Minibinder design against a MarR family protein

The target is a MarR family protein from Gammaproteobacteria, and the sequence used may cover only one domain. The site is a largely helical surface near its C-terminal end, together with a loop from nearer the N-terminus. The binder is a 76-residue minibinder. All structures and effects described here come from computation, not from experiment.

Target sequence: MSLDRSLMSLQRVLSQAWNRADGDDRYEVLSSNEFDYLLCVYLAEKGSDPDSAEHDDSSHLSALAAEMQVQKSSASVMVNKLEKRGLIERVTCRFDARAQHILLTERGRELFLRTRESVYSTLASSIAERLEPDEYRTLEQILDKVCADQ

Starting binder sequence: NFFSLEEVLLLEKLRRQAEEEGFSEWQINRVVFKVRQAMAAAEEAERRRGGEASEEERKERMAALFARYLEEARQQ

Backbone model:
């Protein structure tokens, strides 16, 4: 089996996980692209040092656009959409009035955590069921390696 | 099946407690897989009876299942 075919199979598995999540009418739905934006915001919040007196621009719109590898205008459009849905909020940076911090709302955090559980945690559990312990550890290490600095 | 926010938070707490006890992430994820299956089966059975468990009942079930499957994993 070639790596190309394995990647196509993995893509199908991920797509199916998102389709199952999308099909539940009881819960609000995130697209995978919307989730990726919320993930970036979530990680920037976790990476912030609350004890630091230094300016931290990791939650700025420009940093989000860079992380997503999109133009700032594209990121601004998505941020507007997510803000309108009540999932994030914009706050003007105290150190640069031309910059905005992008933060999760309580509702945004809740939807992010639920979506992460339903799509990714579920898949990780299914993968663990199919693998031996050493295979699991190796897979995790390889994925970390190949996905780094993308 | 989707877990509610309260169920997600409980599950994350149970995972952390298992990590502190020395279980590997592989063991914990296998436990979680079984918990998800058992929770889904219970929900289906309740639906056939025309009922629905409360969030408190679902959380109690999750904790009990997690503890049961974690103990089984310890003995392997």
């Amino acid at each position: 089996m070639s790596l190309d075919r394995s990647l196509m199979s993995l893509q199908r598995v991920l797509s199916q996980a998102w389709n199952r999540a999308d099909g539940d009418d009881r819960y609000e739905v995130l697209s995978s692209n919307e989730f990726d934006y919320l993930l970036c915001v979530y990680l920037a919040e976790k990476g912030s040092d609350p004890d630091s007196a230094e300016h931290d621009d990791s939650s700025h719109l420009s940093a989000l656009a860079a992380e997503m590898q999109v133009q700032k205008s594209s990121a601004s459009v998505m941020v507007n959409k997510l803000e309108k849905r009540g999932l994030i909020e914009r706050v003007t940076c105290r150190f640069d009035a031309r910059a905005q911090h992008i933060l999760l709302t309580e509702r945004g955090r809740e939807l992010f955590l639920r979506t992460r559980e339903s799509v990714y945690s579920t898949l990780a559990s299914s993968i663990a069921e199919r693998l031996e312990p050493d295979e699991y550890r190796t897979l995790e290490q390889i994925l970390d390696k190949v996905c780094a600095d993308q | 099946n989707f877990f509610s926010l309260e169920e997600v938070l409980l599950l994350e707490k149970l995972r952390r407690q298992a990590e502190e006890e020395g279980f590997s992430e592989w063991q914990i994820n296998r436990v979680v897989f079984k918990v998800r299956q058992a929770m889904a089966a219970a929900e289906e059975a309740e639906r056939r009876r025309g009922g629905e468990a409360s969030e408190e009942e679902r959380k109690e079930r999750m904790a009990a299942l997690f503890a049961r499957y974690l103990e089984e994993a310890r003995q392997q």

In the starting model, the binder's N-terminal loop lies against target D24 and Y27, its first helix runs past target E110 to E117, and its second helix covers the target from E117 to Y136. Each mutant is built on the incumbent, the best design so far, and compared with it. Mutations always refer to the binder.

1. With F2H, the binder is predicted to bind the target about as before. F2, in the N-terminal loop, rests against target A21, D24, Y27 and S118, whereas histidine only grazes S118. The backbone of binder F3 gains a hydrogen bond to target R114, which may offset the lost packing. The starting design remains the incumbent.

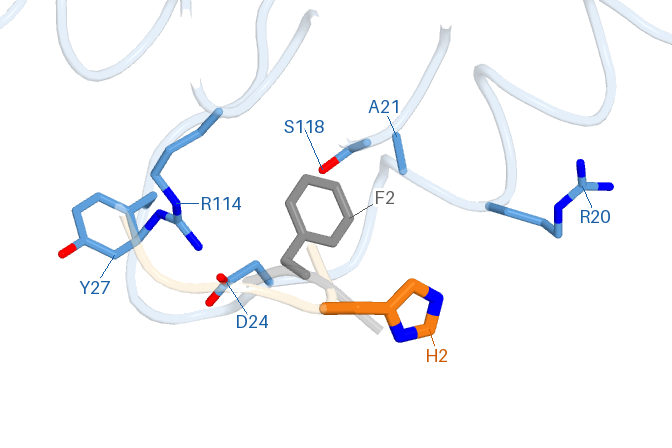
F2H near target A21, D24, Y27 and S118, with the old side chain in gray, the new one in orange and target residues in blue. Each close-up shows one of several predicted models, with close polar atoms joined by dashes; the text follows the consensus of the predictions, so the two can differ.

2. Predicted binding by the F3K/W26L mutant falls far behind that of the incumbent. Loop residue F3 ordinarily touches target E117. W26, on the second helix, lies against target A128, E132, P133 and Y136 and hydrogen bonds to the backbone of A128 and L131. The mutant cannot be placed reliably on the target. Leucine lacks both the broad ring and the NH donor of tryptophan, a plausible cause, though the new lysine may also contribute.

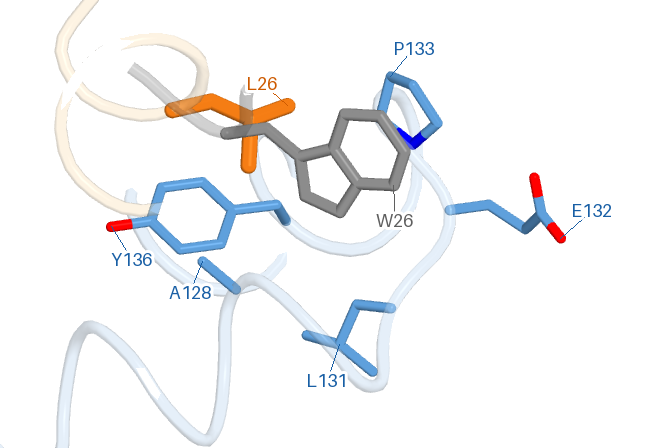
W26L with target A128, L131, E132, P133 and Y136.

3. V8M/N29R is predicted to be strongly unfavorable for binding. In the incumbent, V8 on the first helix sits against target R114 and E117, while N29 on the second meets target S125 and hydrogen bonds to Y136. Both replacements are longer and might crowd the interface, but the model gives no dependable arrangement in which to check this.

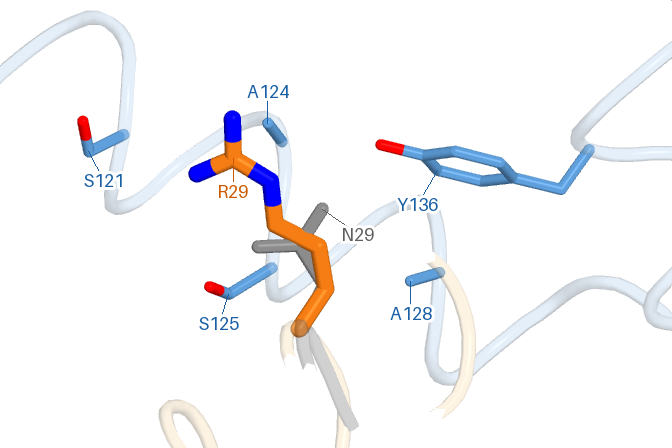
N29R with target S121, A124, S125, A128 and Y136.

4. Carrying F2L/E12Q, the binder is expected to bind about as readily as before. Leucine keeps the contacts of phenylalanine with target A21, D24, Y27 and S118, so this packing does not seem to need an aromatic ring. On the first helix, glutamine gives up the salt bridge from E12 to target R116 and just brushes L113. Either that bridge matters little or the leucine compensates. Neither mutation is kept.

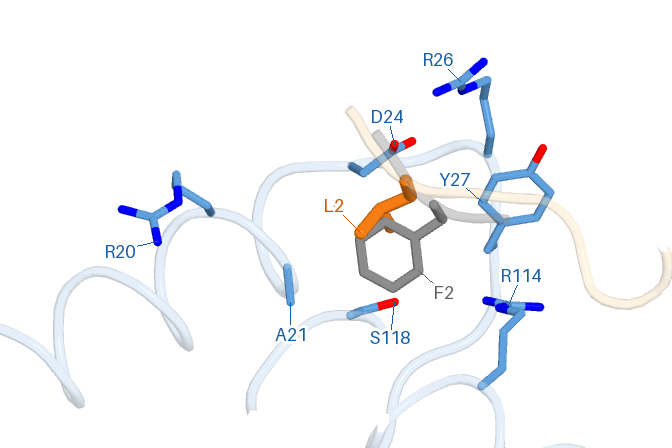
F2L with target A21, D24, Y27 and S118.

5. Computed binding by the L11R/N29H mutant trails that of the incumbent by a wide margin. L11, on the first helix, makes only glancing contact with target E117, whereas N29 touches target S125 and hydrogen bonds to Y136. No trustworthy complex emerges for the mutant. A rigid histidine ring may fit poorly in place of the small amide, but its effect cannot be separated from that of the arginine.

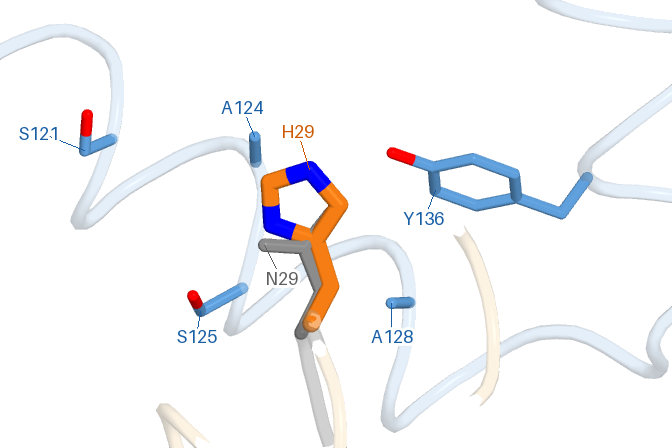
N29H with target A124, S125, A128 and Y136.

6. F33R is predicted to be highly unfavorable for binding. F33, on the second helix, covers target S125, S126 and E129. Arginine reaches the same residues and adds a salt bridge to E129, and binder N29 gains a backbone hydrogen bond with target S125. However, binder R30 loses its own bridge to target E129 and its hydrogen bond to the backbone of A128. The new arginine appears to compete with its neighbor for one carboxylate, while replacing a flat ring with a flexible chain.

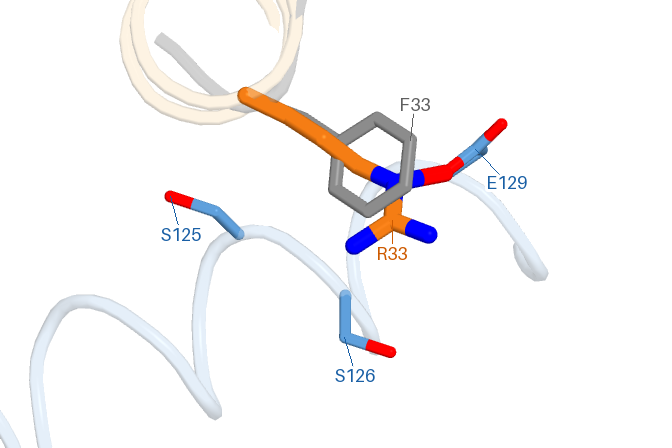
F33R with target S125, S126 and E129.

7. With F3Q/V8I, the binder is predicted to bind less readily. Isoleucine meets target R114 and E117 as valine does, but glutamine leaves E117 and only skims target R26, Y27 and R114. Binder F2 also comes away from target A21, D24 and Y27. A loosened N-terminal loop is a likely explanation, although either mutation could cause it.

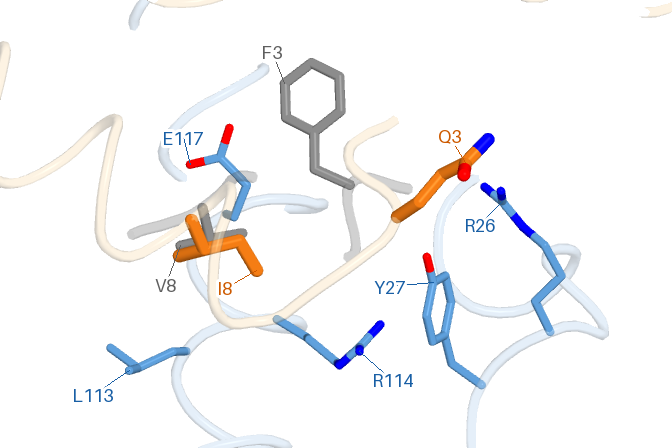
V8I and F3Q with target R26, Y27, L113, R114 and E117.

8. Modelled binding by the R30H mutant is weaker than that of the incumbent. R30, on the second helix, lies along target A128 and E129, hydrogen bonds to their backbone and forms a salt bridge with E129. Histidine makes only a hydrogen bond to E129. Being shorter and mostly uncharged, it probably cannot cover this acidic helix end as a long basic side chain does.

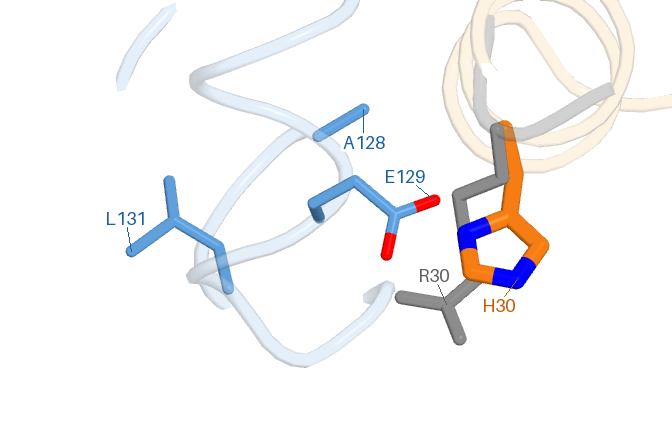
R30H with target A128, E129 and L131.

9. F2P/F33R is computed to be very unfavorable for binding. Proline retains contact with target D24 and Y27 but loses A21 and S118. R33 again pairs with target E129, and binder N29 and R36 gain hydrogen bonds with target S125. Since F33R alone causes a large predicted loss, it could account for this one, and the added polar contacts do not rescue it.

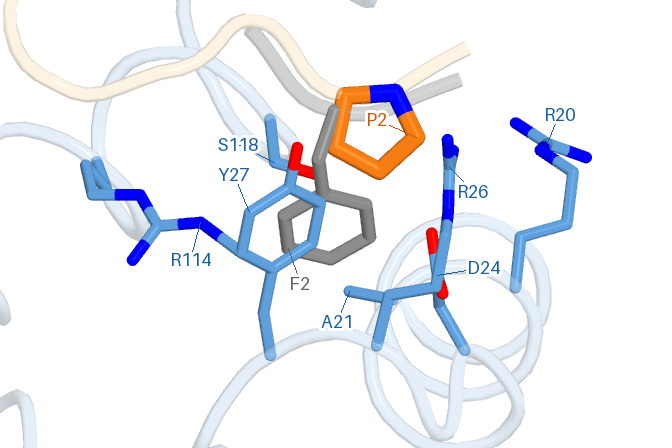
F2P with target A21, D24, Y27 and S118.

10. Given F2R/V8A, the binder is expected to bind far less readily. The mutations replace the ring that lies on target A21, D24, Y27 and S118 with a long cation, and trim the valine that meets target R114 and E117. Disturbing the loop and first helix together may unseat this end of the binder, but the modelled position is too uncertain to show new contacts.

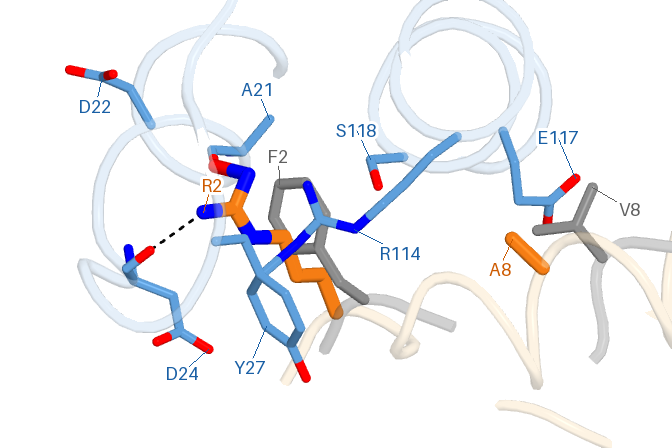
F2R and V8A with target A21, D24, Y27, R114, E117 and S118.

11. E25D is predicted to be favorable for binding. Near the start of the second helix, glutamate and aspartate both touch and hydrogen bond to target Y136, and both lie near the like charge of target E140. The contacts therefore do not explain the gain, though a shorter side chain may lose less freedom in making the same bond. The E25D mutant becomes the incumbent.

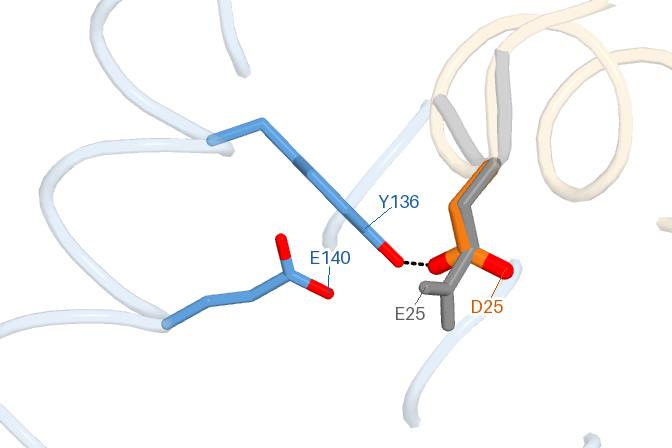
E25D with target Y136 and E140.

12. With N1S/L5I added, the binder is predicted to bind more readily. Neither residue at position 1 makes lasting contact with the target. On the first helix, isoleucine rests against target E110 and R114, as leucine does in the incumbent. Its branching may fit the aliphatic parts of those side chains better, but the contacts show no clear cause and neither mutation is tested alone. Both are carried forward with E25D.

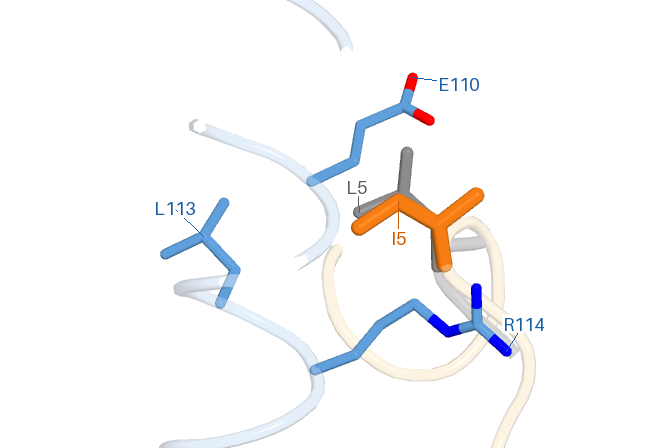
L5I with target E110, L113 and R114.

13. Predicted binding by the I5M/D25N mutant trails that of the incumbent. Methionine keeps the contacts with target E110 and R114. Asparagine turns the like-charge encounter with target E140 into a hydrogen bond but leaves Y136, and binder V32 loses its packing against target S125. Holding Y136 may matter more than relieving the repulsion, although the methionine could share the blame.

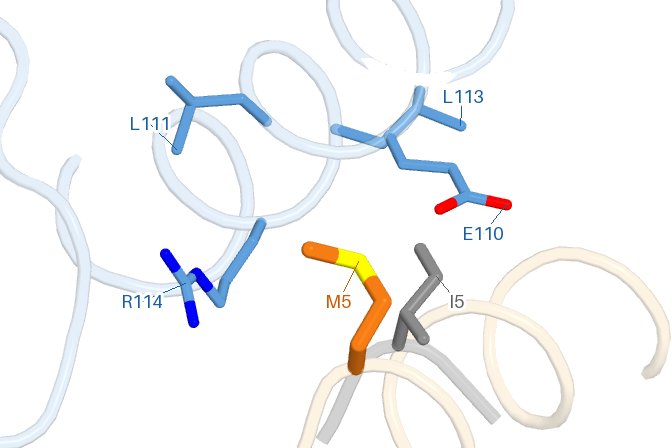
I5M with target E110, L111, L113 and R114.

14. F3W/V32A is predicted to be roughly neutral for binding. Tryptophan preserves the contact with target E117 and adds a backbone hydrogen bond to R114. On the second helix, alanine scarcely reaches target S125, which valine covers, but binder N29 and R36 now hydrogen bond to that serine. Gains and losses may cancel, and the incumbent stands.

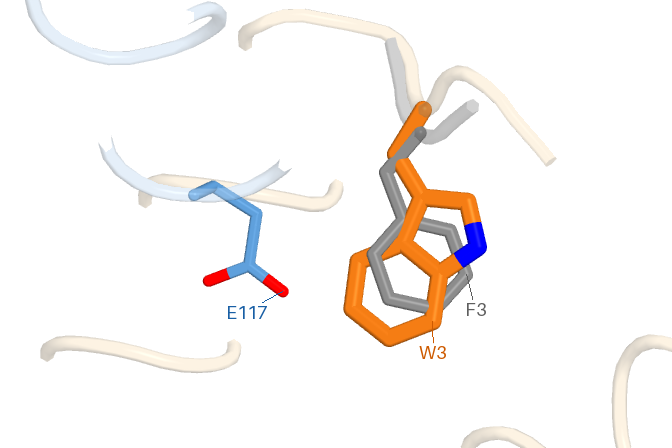
F3W with target E117.

15. Bearing I5Y/R36N, the binder is expected to bind much as before. Tyrosine stays against target E110 and R114, and also reaches E106 with a hydrogen bond. R36, on the second helix, forms a salt bridge with target E117 and both touches and hydrogen bonds to T122, whereas the shorter asparagine hardly meets T122 or S125. The tyrosine may make up for this loss. Neither mutation is retained.

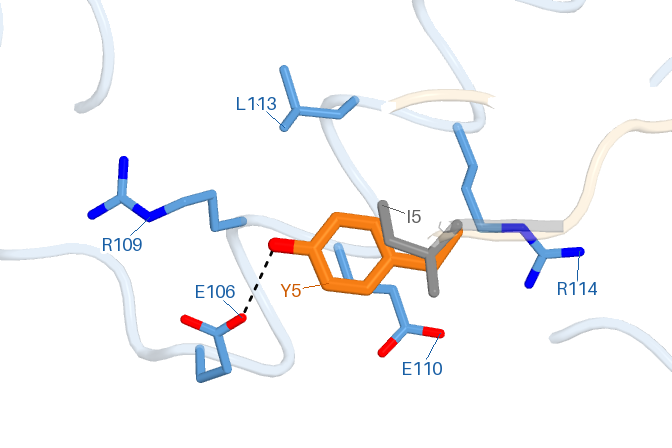
I5Y with target E106, E110 and R114.

16. Computed binding by the N29I/F33Y mutant lags far behind that of the incumbent. Isoleucine extends the packing at target A124 and S125 to A128 and Y136, but its side chain cannot hydrogen bond to Y136. Tyrosine covers the same target residues as F33. Nearby, binder W26 loses its packing and hydrogen bond at target A128, and binder R30 no longer lies against target E129. Disruption of this patch seems to outweigh new salt bridges from binder R15 to target E117 and from binder E43 to target R26. Either mutation could be responsible.

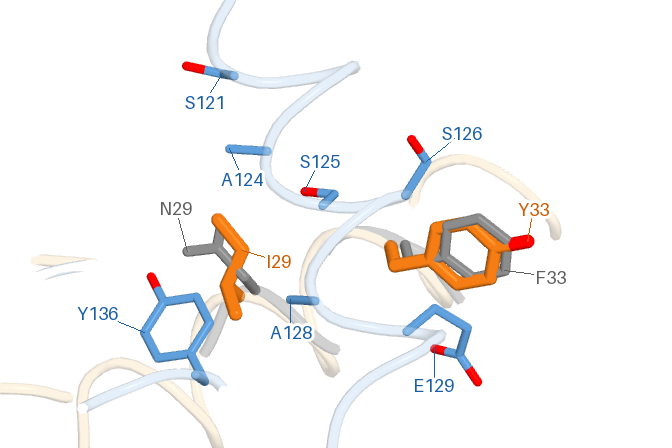
N29I and F33Y with target A124, S125, S126, A128, E129 and Y136.

17. F2N/R30K is predicted to be favorable for binding. In the incumbent, F2 touches only target D24 and S118. Asparagine nestles against target D24 and Y27, hydrogen bonds to S118 and to the backbone of A21 and Y27, and bonds through its own backbone to D24. Lysine keeps the contact with target A128 but gives up those with E129. Binder S4 now meets target Y27, and binder E52 forms a salt bridge with target R26, although binder R58 brings a like charge close to it. The polar network at the loop plausibly drives the gain, but neither mutation is isolated. This mutant becomes the incumbent.

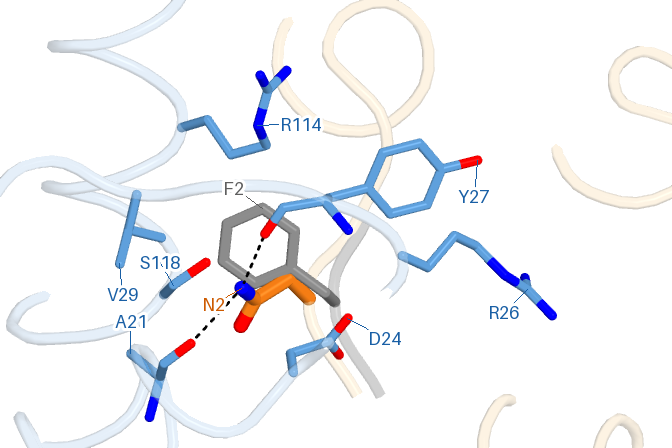
F2N with target A21, D24, R26, Y27 and S118.

18. With R15Q/N29K, the binder is predicted to bind about as before. R15, on the first helix, only grazes target S121, and glutamine makes no persistent contact. Lysine stays against target A124 and S125 but lacks the hydrogen bond to Y136. That bond thus appears dispensable here, so its loss alone is unlikely to explain the earlier results with mutations at position 29. The incumbent is unchanged.

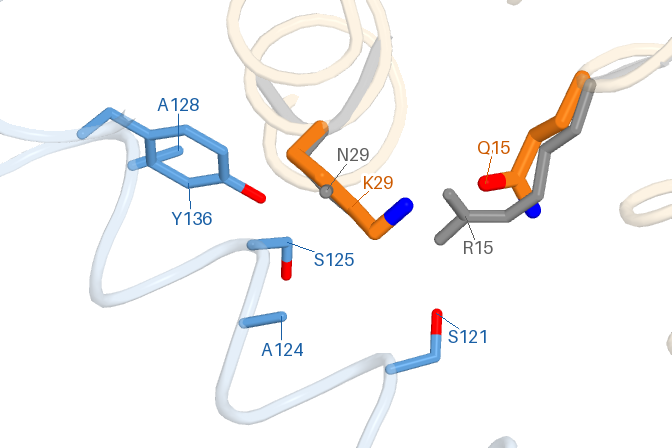
N29K and R15Q with target S121, A124, S125 and Y136.

The best design overall is mutant 17, which carries N1S/F2N/L5I/E25D/R30K relative to the start. Its predicted binding is far better than that of the starting design, and its interface is modelled with confidence.

Final binder sequence: SNFSIEEVLLLEKLRRQAEEEGFSDWQINKVVFKVRQAMAAAEEAERRRGGEASEEERKERMAALFARYLEEARQQ

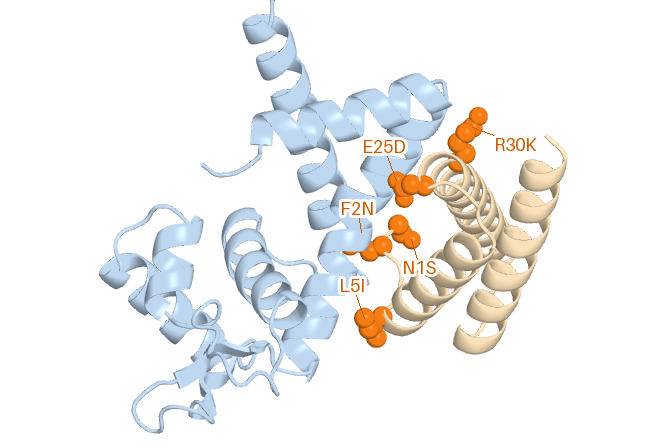
The whole final complex, with the target in pale blue, the binder in pale orange and side chains that differ from the start as orange spheres.

The predictions favor a binder whose second helix lies closely over the target from S125 to Y136. They favor keeping W26, which spans target A128 to Y136, and F33, which covers target S125, S126 and E129. Binder position 25 does best with a short acid that holds target Y136, even with E140 nearby. Position 30 suits a long basic side chain, with lysine tested only alongside F2N, and position 29 accepts asparagine or, alongside R15Q, lysine.

At the binder's N-terminal end, the predictions favor a small amide at position 2 that hydrogen bonds into the target loop, an aromatic residue at position 3, and branched hydrophobic residues, I5 and V8, against the target from E110 to E117. Binder E12 and R36 supply salt bridges to target R116 and E117, though each can be replaced in a double mutant at little predicted cost.

The clearest changes to avoid are F33R and R30H, each predicted to weaken binding on its own. Leucine at position 26, arginine, histidine or isoleucine at 29, asparagine at 25 and lysine or glutamine at 3 are also suspect, on the evidence of double mutants only. Against this target, the predictions do not reward an extra salt bridge or hydrogen bond that comes at the expense of the binder's hold on target A128 and its surroundings.